# Side-chain replacements in a nanobody designed against YutE

The starting design was a nanobody (VHH) modeled against a largely helical surface of the bacterial HEPN domain protein YutE.

Target sequence: MIDKTLVRNKLKKLEQYVEELKNIRELSFEEFQKNIVIKRFIERNLELAIQQMIDVCKHIVSRLNLREPNSYADCFEILGEKRIVSEENLEKYKNMAKFRNLLIHIYDTVSDKIVFEIFKDNLSDFDSFIEEIKKAFNL

Starting nanobody sequence: EVQLVESGGGLVQPGGSLTLSCAASGFTISDNLMAWYRQAPGKKRELVAFIFGDNIIHYMDSVKGRFTISRDNAKNSVYLQMNSLRAEDTAVYYCAAINYDTGRRSWGQGTLVTVSS

Computed backbone of the complex, before any changes:
């Protein structure tokens, strides 16, 4: 049995990090690059949001005695195999895990562009994850 | 053991097209961010385009609408379709891979593209 209280709390934190990002006003890529305070805030909130997704995934895999994941992205693959998350969204979740690893290792223009792209166009992927986990476990 | 081999460069007239190919060996391109860079004589190497995962693609402003990056996981290869070529596109083009897990950056040897009338 999963710990529903633990999962609810992690999903609530995930939601908070994403809402903080959604509250940022219209931002150009140039403004993002120039303002180190905003840039670090966006990077940190994305990292924290993705960490909640990973923690939820690892908790589910462990408590349901599923196969051992080879990586954080593979953890989401396991959720797809068990139809806990949809096939439509599975690759989006796996990409978030890969992106989190890039954030840890890379500090250059390439990472800046990926961070900005996710901030601009992919925040809804977090909402989808929250909804799918809540539905799967009646949260 | 890790190798990236570019091909497809050559001499082309303004307005022409070329397709660059990058064959990867010793690693799986799906575990990497794949990118194209270019370096014109006397200039610094600059990012042209990258592909991250299935759906995050980026182009530098001067090539938007003219260049298309794509990948073929089955052939472990990345491509750059270059259309409407201009003289300022003349450069050595480099394929690059950035490993998602380690951040290690790998480079090919480059392929020369010359756009000249």
């Amino acid at each position: 049995m999963i710990d529903k209280t633990l999962v609810r709390n992690k999903l609530k934190k995930l939601e908070q990090y994403v809402e903080e990002l959604k509250n940022i006003r219209e931002l150009s890529f140039e403004e993002f690059q120039k303002n180190i305070v905003i840039k670090r805030f966006i990077e940190r909130n994305l990292e924290l949001a993705i960490q909640q997704m990973i923690d939820v995934c690892k908790h589910i895999v462990s408590r349901l005695n599923l196969r051992e994941p080879n990586s954080y992205a593979d953890c989401f693959e396991i959720l797809g195999e068990k139809r806990i998350v949809s096939e439509e969204n599975l690759e989006k979740y796996k990409n978030m895990a890969k992106f989190r690893n890039l954030l840890i290792h890379i500090y250059d223009t390439v990472s800046d562009k990926i961070v900005f792209e996710i901030f601009k166009d992919n925040l809804s992927d977090f909402d989808s994850f929250i909804e799918e986990i809540k539905k799967a476990f009646n949260l | 053991e890790v190798q990236l081999v570019e091909s497809g460069g050559g001499l082309v007239q303004p307005g022409g097209s070329l397709t660059l190919s990058c064959a990867a060996s010793g690693f799986t391109i799906s575990d990497n961010l794949m990118a194209w860079y270019r370096q014109a004589p006397g200039k610094k190497r600059e990012l042209v385009a990258f592909i991250f995962g299935d759906n995050i693609i980026h182009y530098m402003d001067s090539v938007k609408g003219r260049f298309t990056i794509s990948r073929d996981n089955a052939k472990n290869s990345v491509y750059l379709q270059m259309n409407s070529l201009r003289a300022e596109d003349t450069a050595v083009y480099y394929c690059a891979a950035i490993n998602y897990d380690t951040g290690r950056r790998s480079w090919g040897q480059g392929t020369l593209v010359t756009v000249s009338s």

Residues were numbered sequentially along each chain, without an antibody numbering scheme. Binder L33 in CDR1, framework L47, and F50 and F52 in CDR2 together covered a patch formed by target F99, L102, V110 and I114 and the lysines K98 and K113. Also in CDR2, I56 lay against target E117 and I118, and binder H58 hydrogen-bonded to target K113. From CDR3, I98 met target I106, Y100 met target K98 and L102, D101 hydrogen-bonded to target N101 and H105, and R105 formed a salt bridge with target D108.

Each round made replacements in the current lead, initially the starting design. All structures and effects were computed, and none was measured experimentally.

## Round 1: I56F+Y100K

The I56F+Y100K variant, set against the current lead, was predicted to be a far weaker binder. One replacement enlarged the CDR2 side chain beside target E117 and I118. The other exchanged the CDR3 ring resting on target K98 and L102 for a positive charge. Crowding or repulsion from K98 was plausible, but the variant had no reliable pose in which to check either.

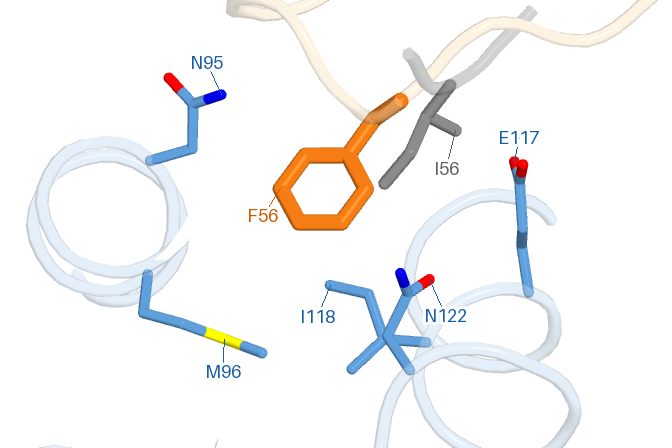
Binder I56F near target E117, I118 and N122, with the old side chain in gray, the new one in orange and target residues in blue. The close-ups each come from a single predicted structure, whose polar contacts are dashed; the text follows the consensus of the predictions, so the two can differ.

## Round 2: N55S+R105E

The modeled complex suggested that N55S+R105E loosened binding relative to the current lead. Binder N55 in CDR2 had only grazed target N95, whereas binder R105 had paired with target D108. Neither new residue kept a steady contact. Reversing a charge that had complemented an aspartate seemed the likelier cost, although the two replacements were not separated.

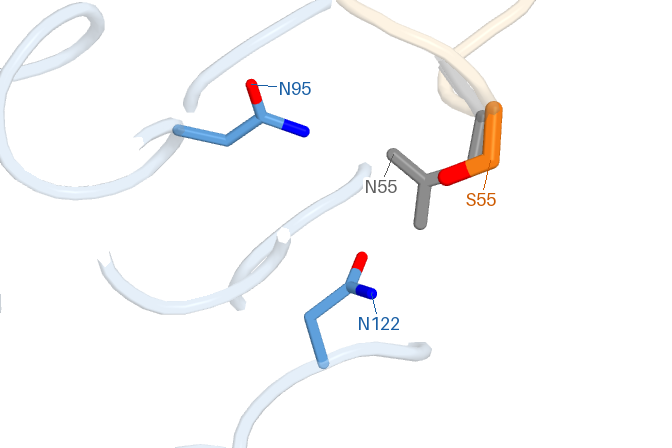
Binder N55S with target N95 and N122.

## Round 3: F50I+Y100D

Predicted binding placed F50I+Y100D far below the current lead. Two aromatic rings were removed, one from target V110, K113 and I114 and the other from target K98 and L102. The variant could not be positioned with confidence. Aspartate might in principle have paired with K98, but any such benefit apparently failed to offset the lost nonpolar surface.

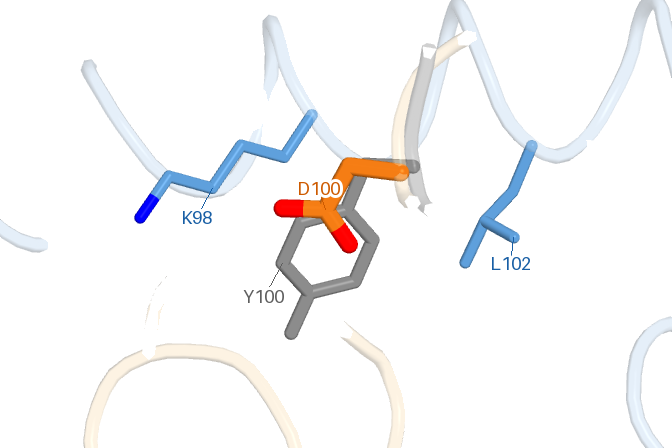
Binder Y100D, laid onto the earlier design's pose, with target K98 and L102.

## Round 4: I56T+T102S

Compared with the current lead, I56T+T102S was computed to be a much weaker binder. Threonine put a smaller, polar side chain where binder I56 had met target E117 and I118. Serine removed a methyl group from T102 in CDR3, which had only brushed target H105. Lost hydrophobic contact at position 56 was one possible cause, though the new pose was uncertain.

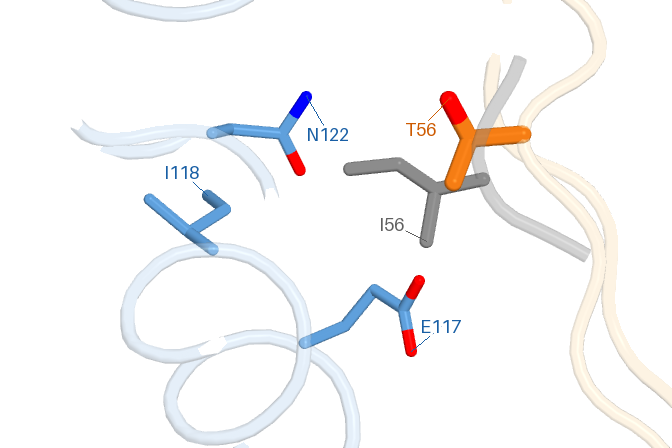
Binder I56T, superimposed on the earlier design's pose, with target E117, I118 and N122.

## Round 5: F52W

Modeling suggested that F52W greatly loosened binding versus the current lead. Binder F52 had sat centrally among target K98, F99, L102 and I114. Tryptophan preserved aromatic character while adding bulk, and in this sequence background it yielded no dependable pose. The contacts therefore could not explain the loss.

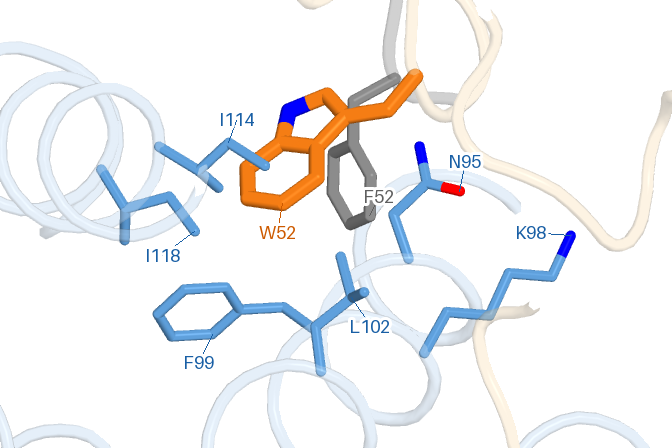
Binder F52W, laid onto the earlier design's pose, among target K98, F99, L102 and I114.

## Round 6: H58D+G103E

The prediction for H58D+G103E fell far below that for the current lead. Binder H58 had both leaned on and hydrogen-bonded to target K113, while G103 in CDR3 had scarcely reached target H105. An acid near K113 might have seemed complementary, but no trustworthy pose emerged. Removing the histidine contacts or the backbone freedom of glycine could each have contributed.

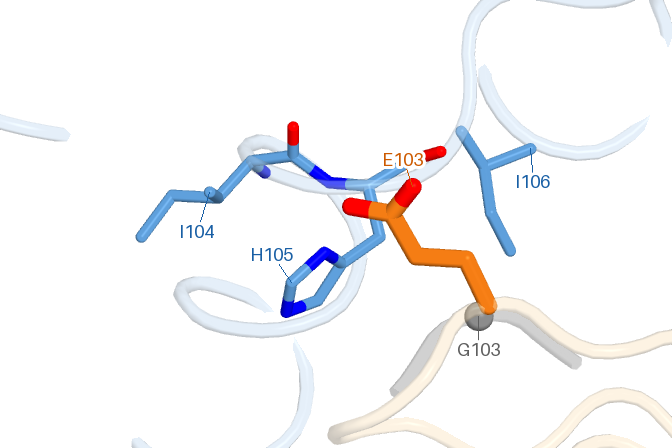
Binder G103E, superimposed on the earlier design's pose, beside target I104, H105 and I106.

## Round 7: G103E+R105K

The G103E+R105K variant was expected to be a weaker binder than the current lead. Lysine retained the positive charge that had faced target D108, but lacked the arginine guanidinium group, which can donate two hydrogen bonds to a carboxylate. Glutamate again displaced the flexible CDR3 glycine near target H105. With the pose unresolved, neither replacement could be singled out.

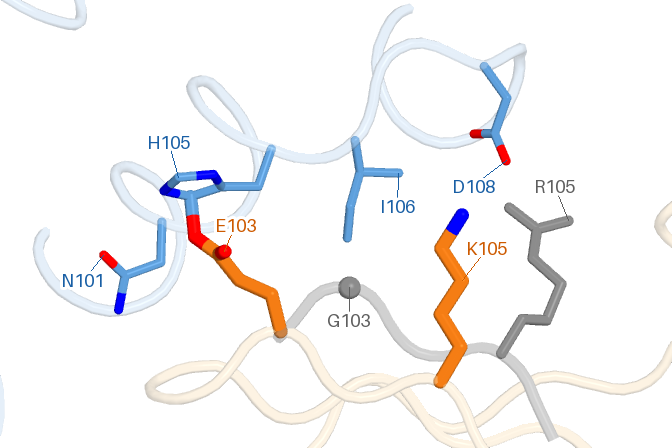
Binder G103E+R105K with target N101, H105, I106 and D108.

## Round 8: F50Y

The modeled complex indicated that F50Y loosened binding relative to the current lead. The binder ring stayed against target V110, K113 and I114, and the tyrosine added a hydrogen bond to the I114 backbone. That bond may not have repaid the cost of stripping water from a hydroxyl group at this largely nonpolar site.

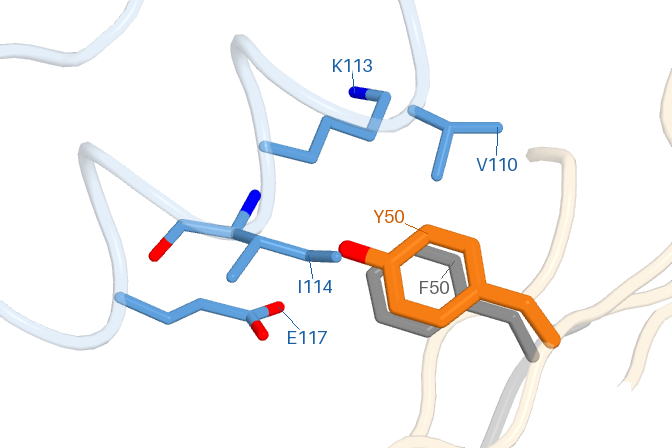
Binder F50Y with target V110, K113, I114 and E117.

## Round 9: D54A+R105D

Computed binding put D54A+R105D below the current lead. Alanine removed a CDR2 negative charge close to target E91, which might have eased repulsion. However, aspartate replaced the binder arginine that had paired with target D108. Although the pose was unreliable, the result agreed with round 2 in suggesting that an acid was poorly suited to binder position 105.

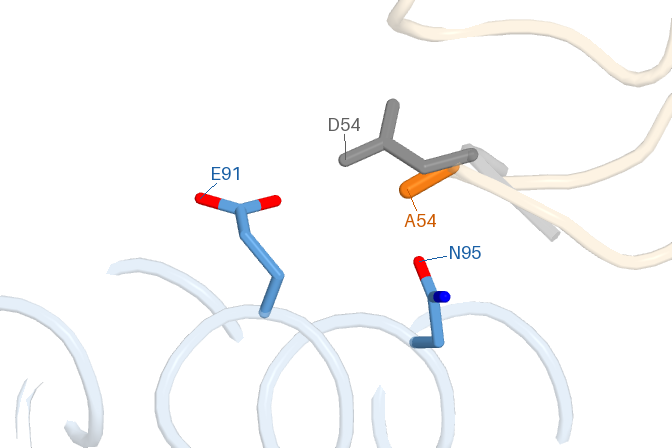
Binder D54A near target E91 and N95.

## Round 10: L33I+F50S

Set against the current lead, L33I+F50S was predicted to bind more weakly. Binder L33 and F50 had both covered target V110 and I114. Isoleucine altered the branching of the first side chain, and serine replaced the ring of the second with a small polar group. Poorer coverage of the hydrophobic patch was a reasonable inference, but no firm pose was available to support it.

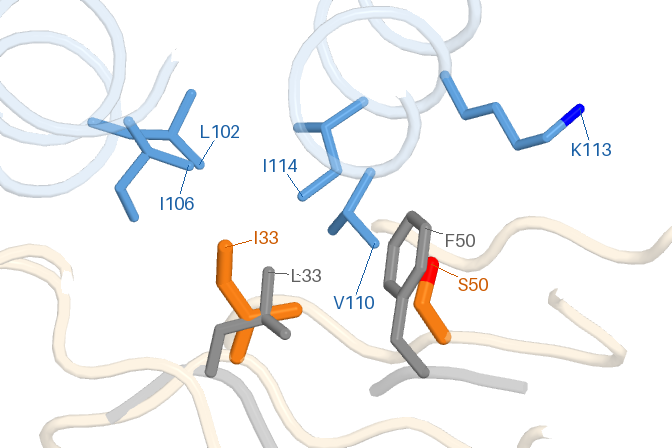
Binder L33I+F50S with target L102, V110, K113 and I114.

## Round 11: D54E+H58S

The model suggested that D54E+H58S tightened binding versus the current lead, and both replacements were carried forward. Binder E54 remained near the like charge of target E91. Binder S58 gave up the histidine's hydrogen bond and only skimmed target K113, while binder F52 gained contact with target N95. A longer acid and a smaller residue at 58 may have let CDR2 settle differently, but the local contacts did not account for the gain.

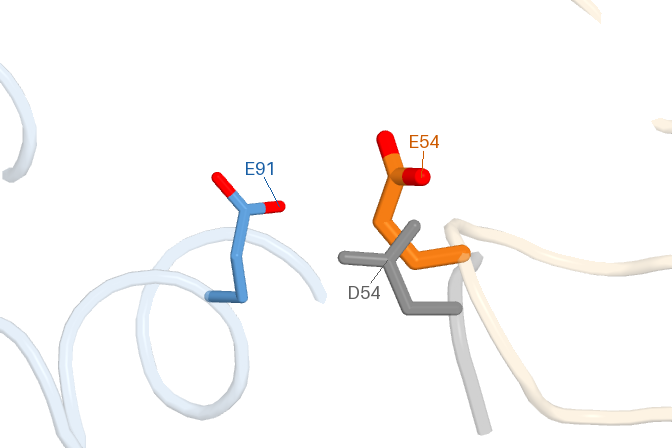
Binder D54E beside target E91.

## Round 12: S58H+R105E

Predicted binding placed S58H+R105E below the current lead. The restored binder histidine lay against target K113 without its original hydrogen bond, and binder E105 lost the salt bridge to target D108. Every variant lacking R105 had fared worse, which pointed to a preference for arginine, although each had carried a second replacement.

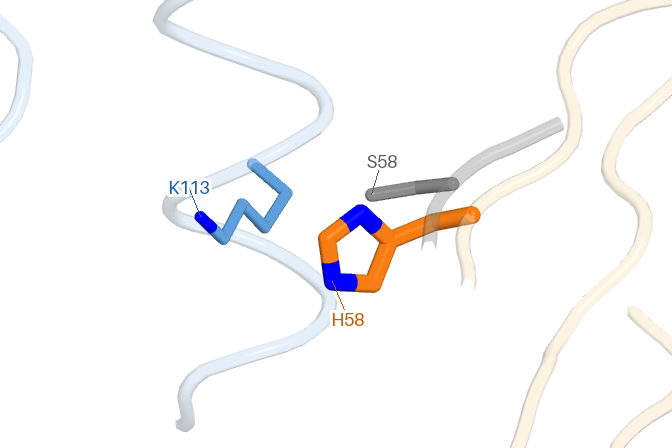
Binder S58H beside target K113.

## Round 13: M34V+F52W

The M34V+F52W variant was computed to be a stronger binder than the current lead and succeeded it. Neither methionine nor valine at position 34 in CDR1 made steady target contact. Binder W52 kept contact with target N95, F99, L102 and I114 but left K98. Elsewhere, binder I56 reached target N95, binder S58 hydrogen-bonded to target E117, and framework M60 met target T109. Binder D101 and T102 lost backbone hydrogen bonds to target H105.

F52W alone had been strongly unfavorable in round 5, so its effect appeared to depend on context. Binder V34, E54 or S58 may have helped accommodate the larger ring, but their contributions were not isolated.

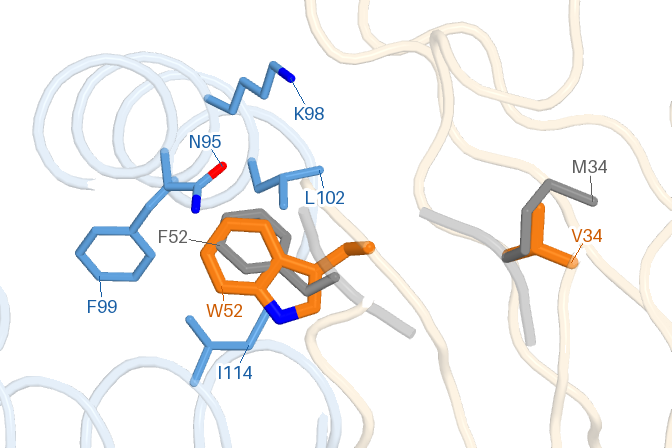
Binder M34V+F52W with target N95, K98, F99, L102 and I114.

## Round 14: I56M

The modeled complex suggested that I56M tightened binding relative to the current lead, and it was retained. Binder I56 had by then rested on target N95, whereas methionine only lightly touched target N95 and N122. Binder W52, however, gained contact with target I118. A flexible, unbranched hydrophobic residue may have left more room for the tryptophan. The phenylalanine and threonine tried earlier lacked that flexibility, though they were tested in another background and alongside other replacements.

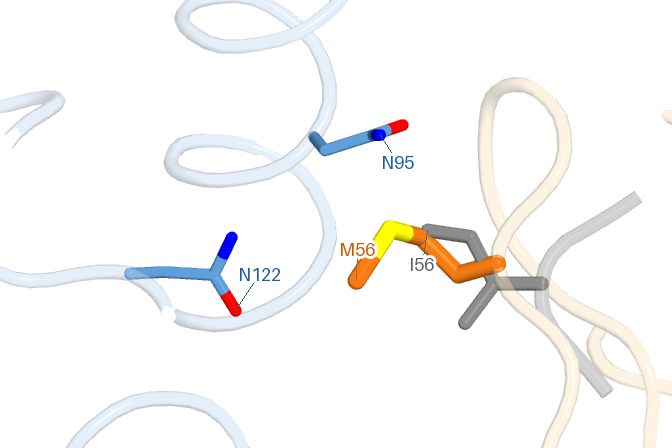
Binder I56M with target N95 and N122.

## Round 15: W52F+E54G

The calculation ranked W52F+E54G below the current lead. Binder F52 regained target K98 but lost I114 and I118. Binder E54, despite lying against target E91, had formed a salt bridge with target K98 and a backbone hydrogen bond to target N95. Glycine kept only glancing contacts with E91 and N95. Losses at either position could have outweighed a new contact between binder I98 and target L102.

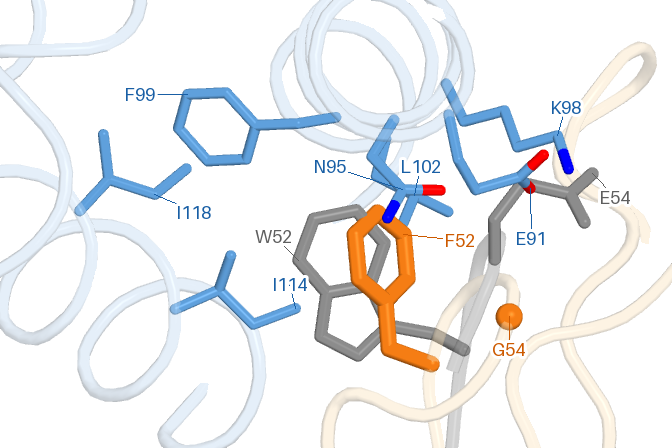
Binder W52F+E54G with target E91, N95, K98, I114 and I118.

## Final design: M34V+F52W+D54E+I56M+H58S

The lead from round 14 was the best design overall. It had a confidently modeled interface and was predicted to bind far better than the starting design.

Final nanobody sequence: EVQLVESGGGLVQPGGSLTLSCAASGFTISDNLVAWYRQAPGKKRELVAFIWGENMISYMDSVKGRFTISRDNAKNSVYLQMNSLRAEDTAVYYCAAINYDTGRRSWGQGTLVTVSS

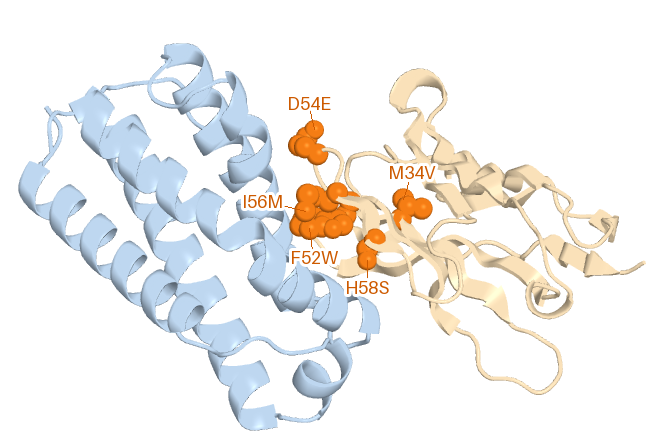
The final complex, with YutE in pale blue, the nanobody in pale orange and the side chains of M34V+F52W+D54E+I56M+H58S as orange spheres.

The predictions favored a hydrophobic center in which binder L33, L47, F50 and W52 covered target F99, L102, V110, I114 and I118, extended by binder M60, I98 and Y100. Phenylalanine was preferred to tyrosine at binder position 50. Tryptophan at 52 was favored only in designs that also carried V34, E54 and S58, and in that setting methionine surpassed isoleucine at 56.

Around this center, the favored design paired binder E54 with target K98, the small polar S58 with target E117, D101 with target H105, and R105 with target D108. The predictions argued against removing the rings at binder positions 50 and 100, placing phenylalanine or threonine at 56, putting glutamate at 103, or replacing R105, even with lysine. These last cautions came from paired replacements and were less certain than the single-replacement findings.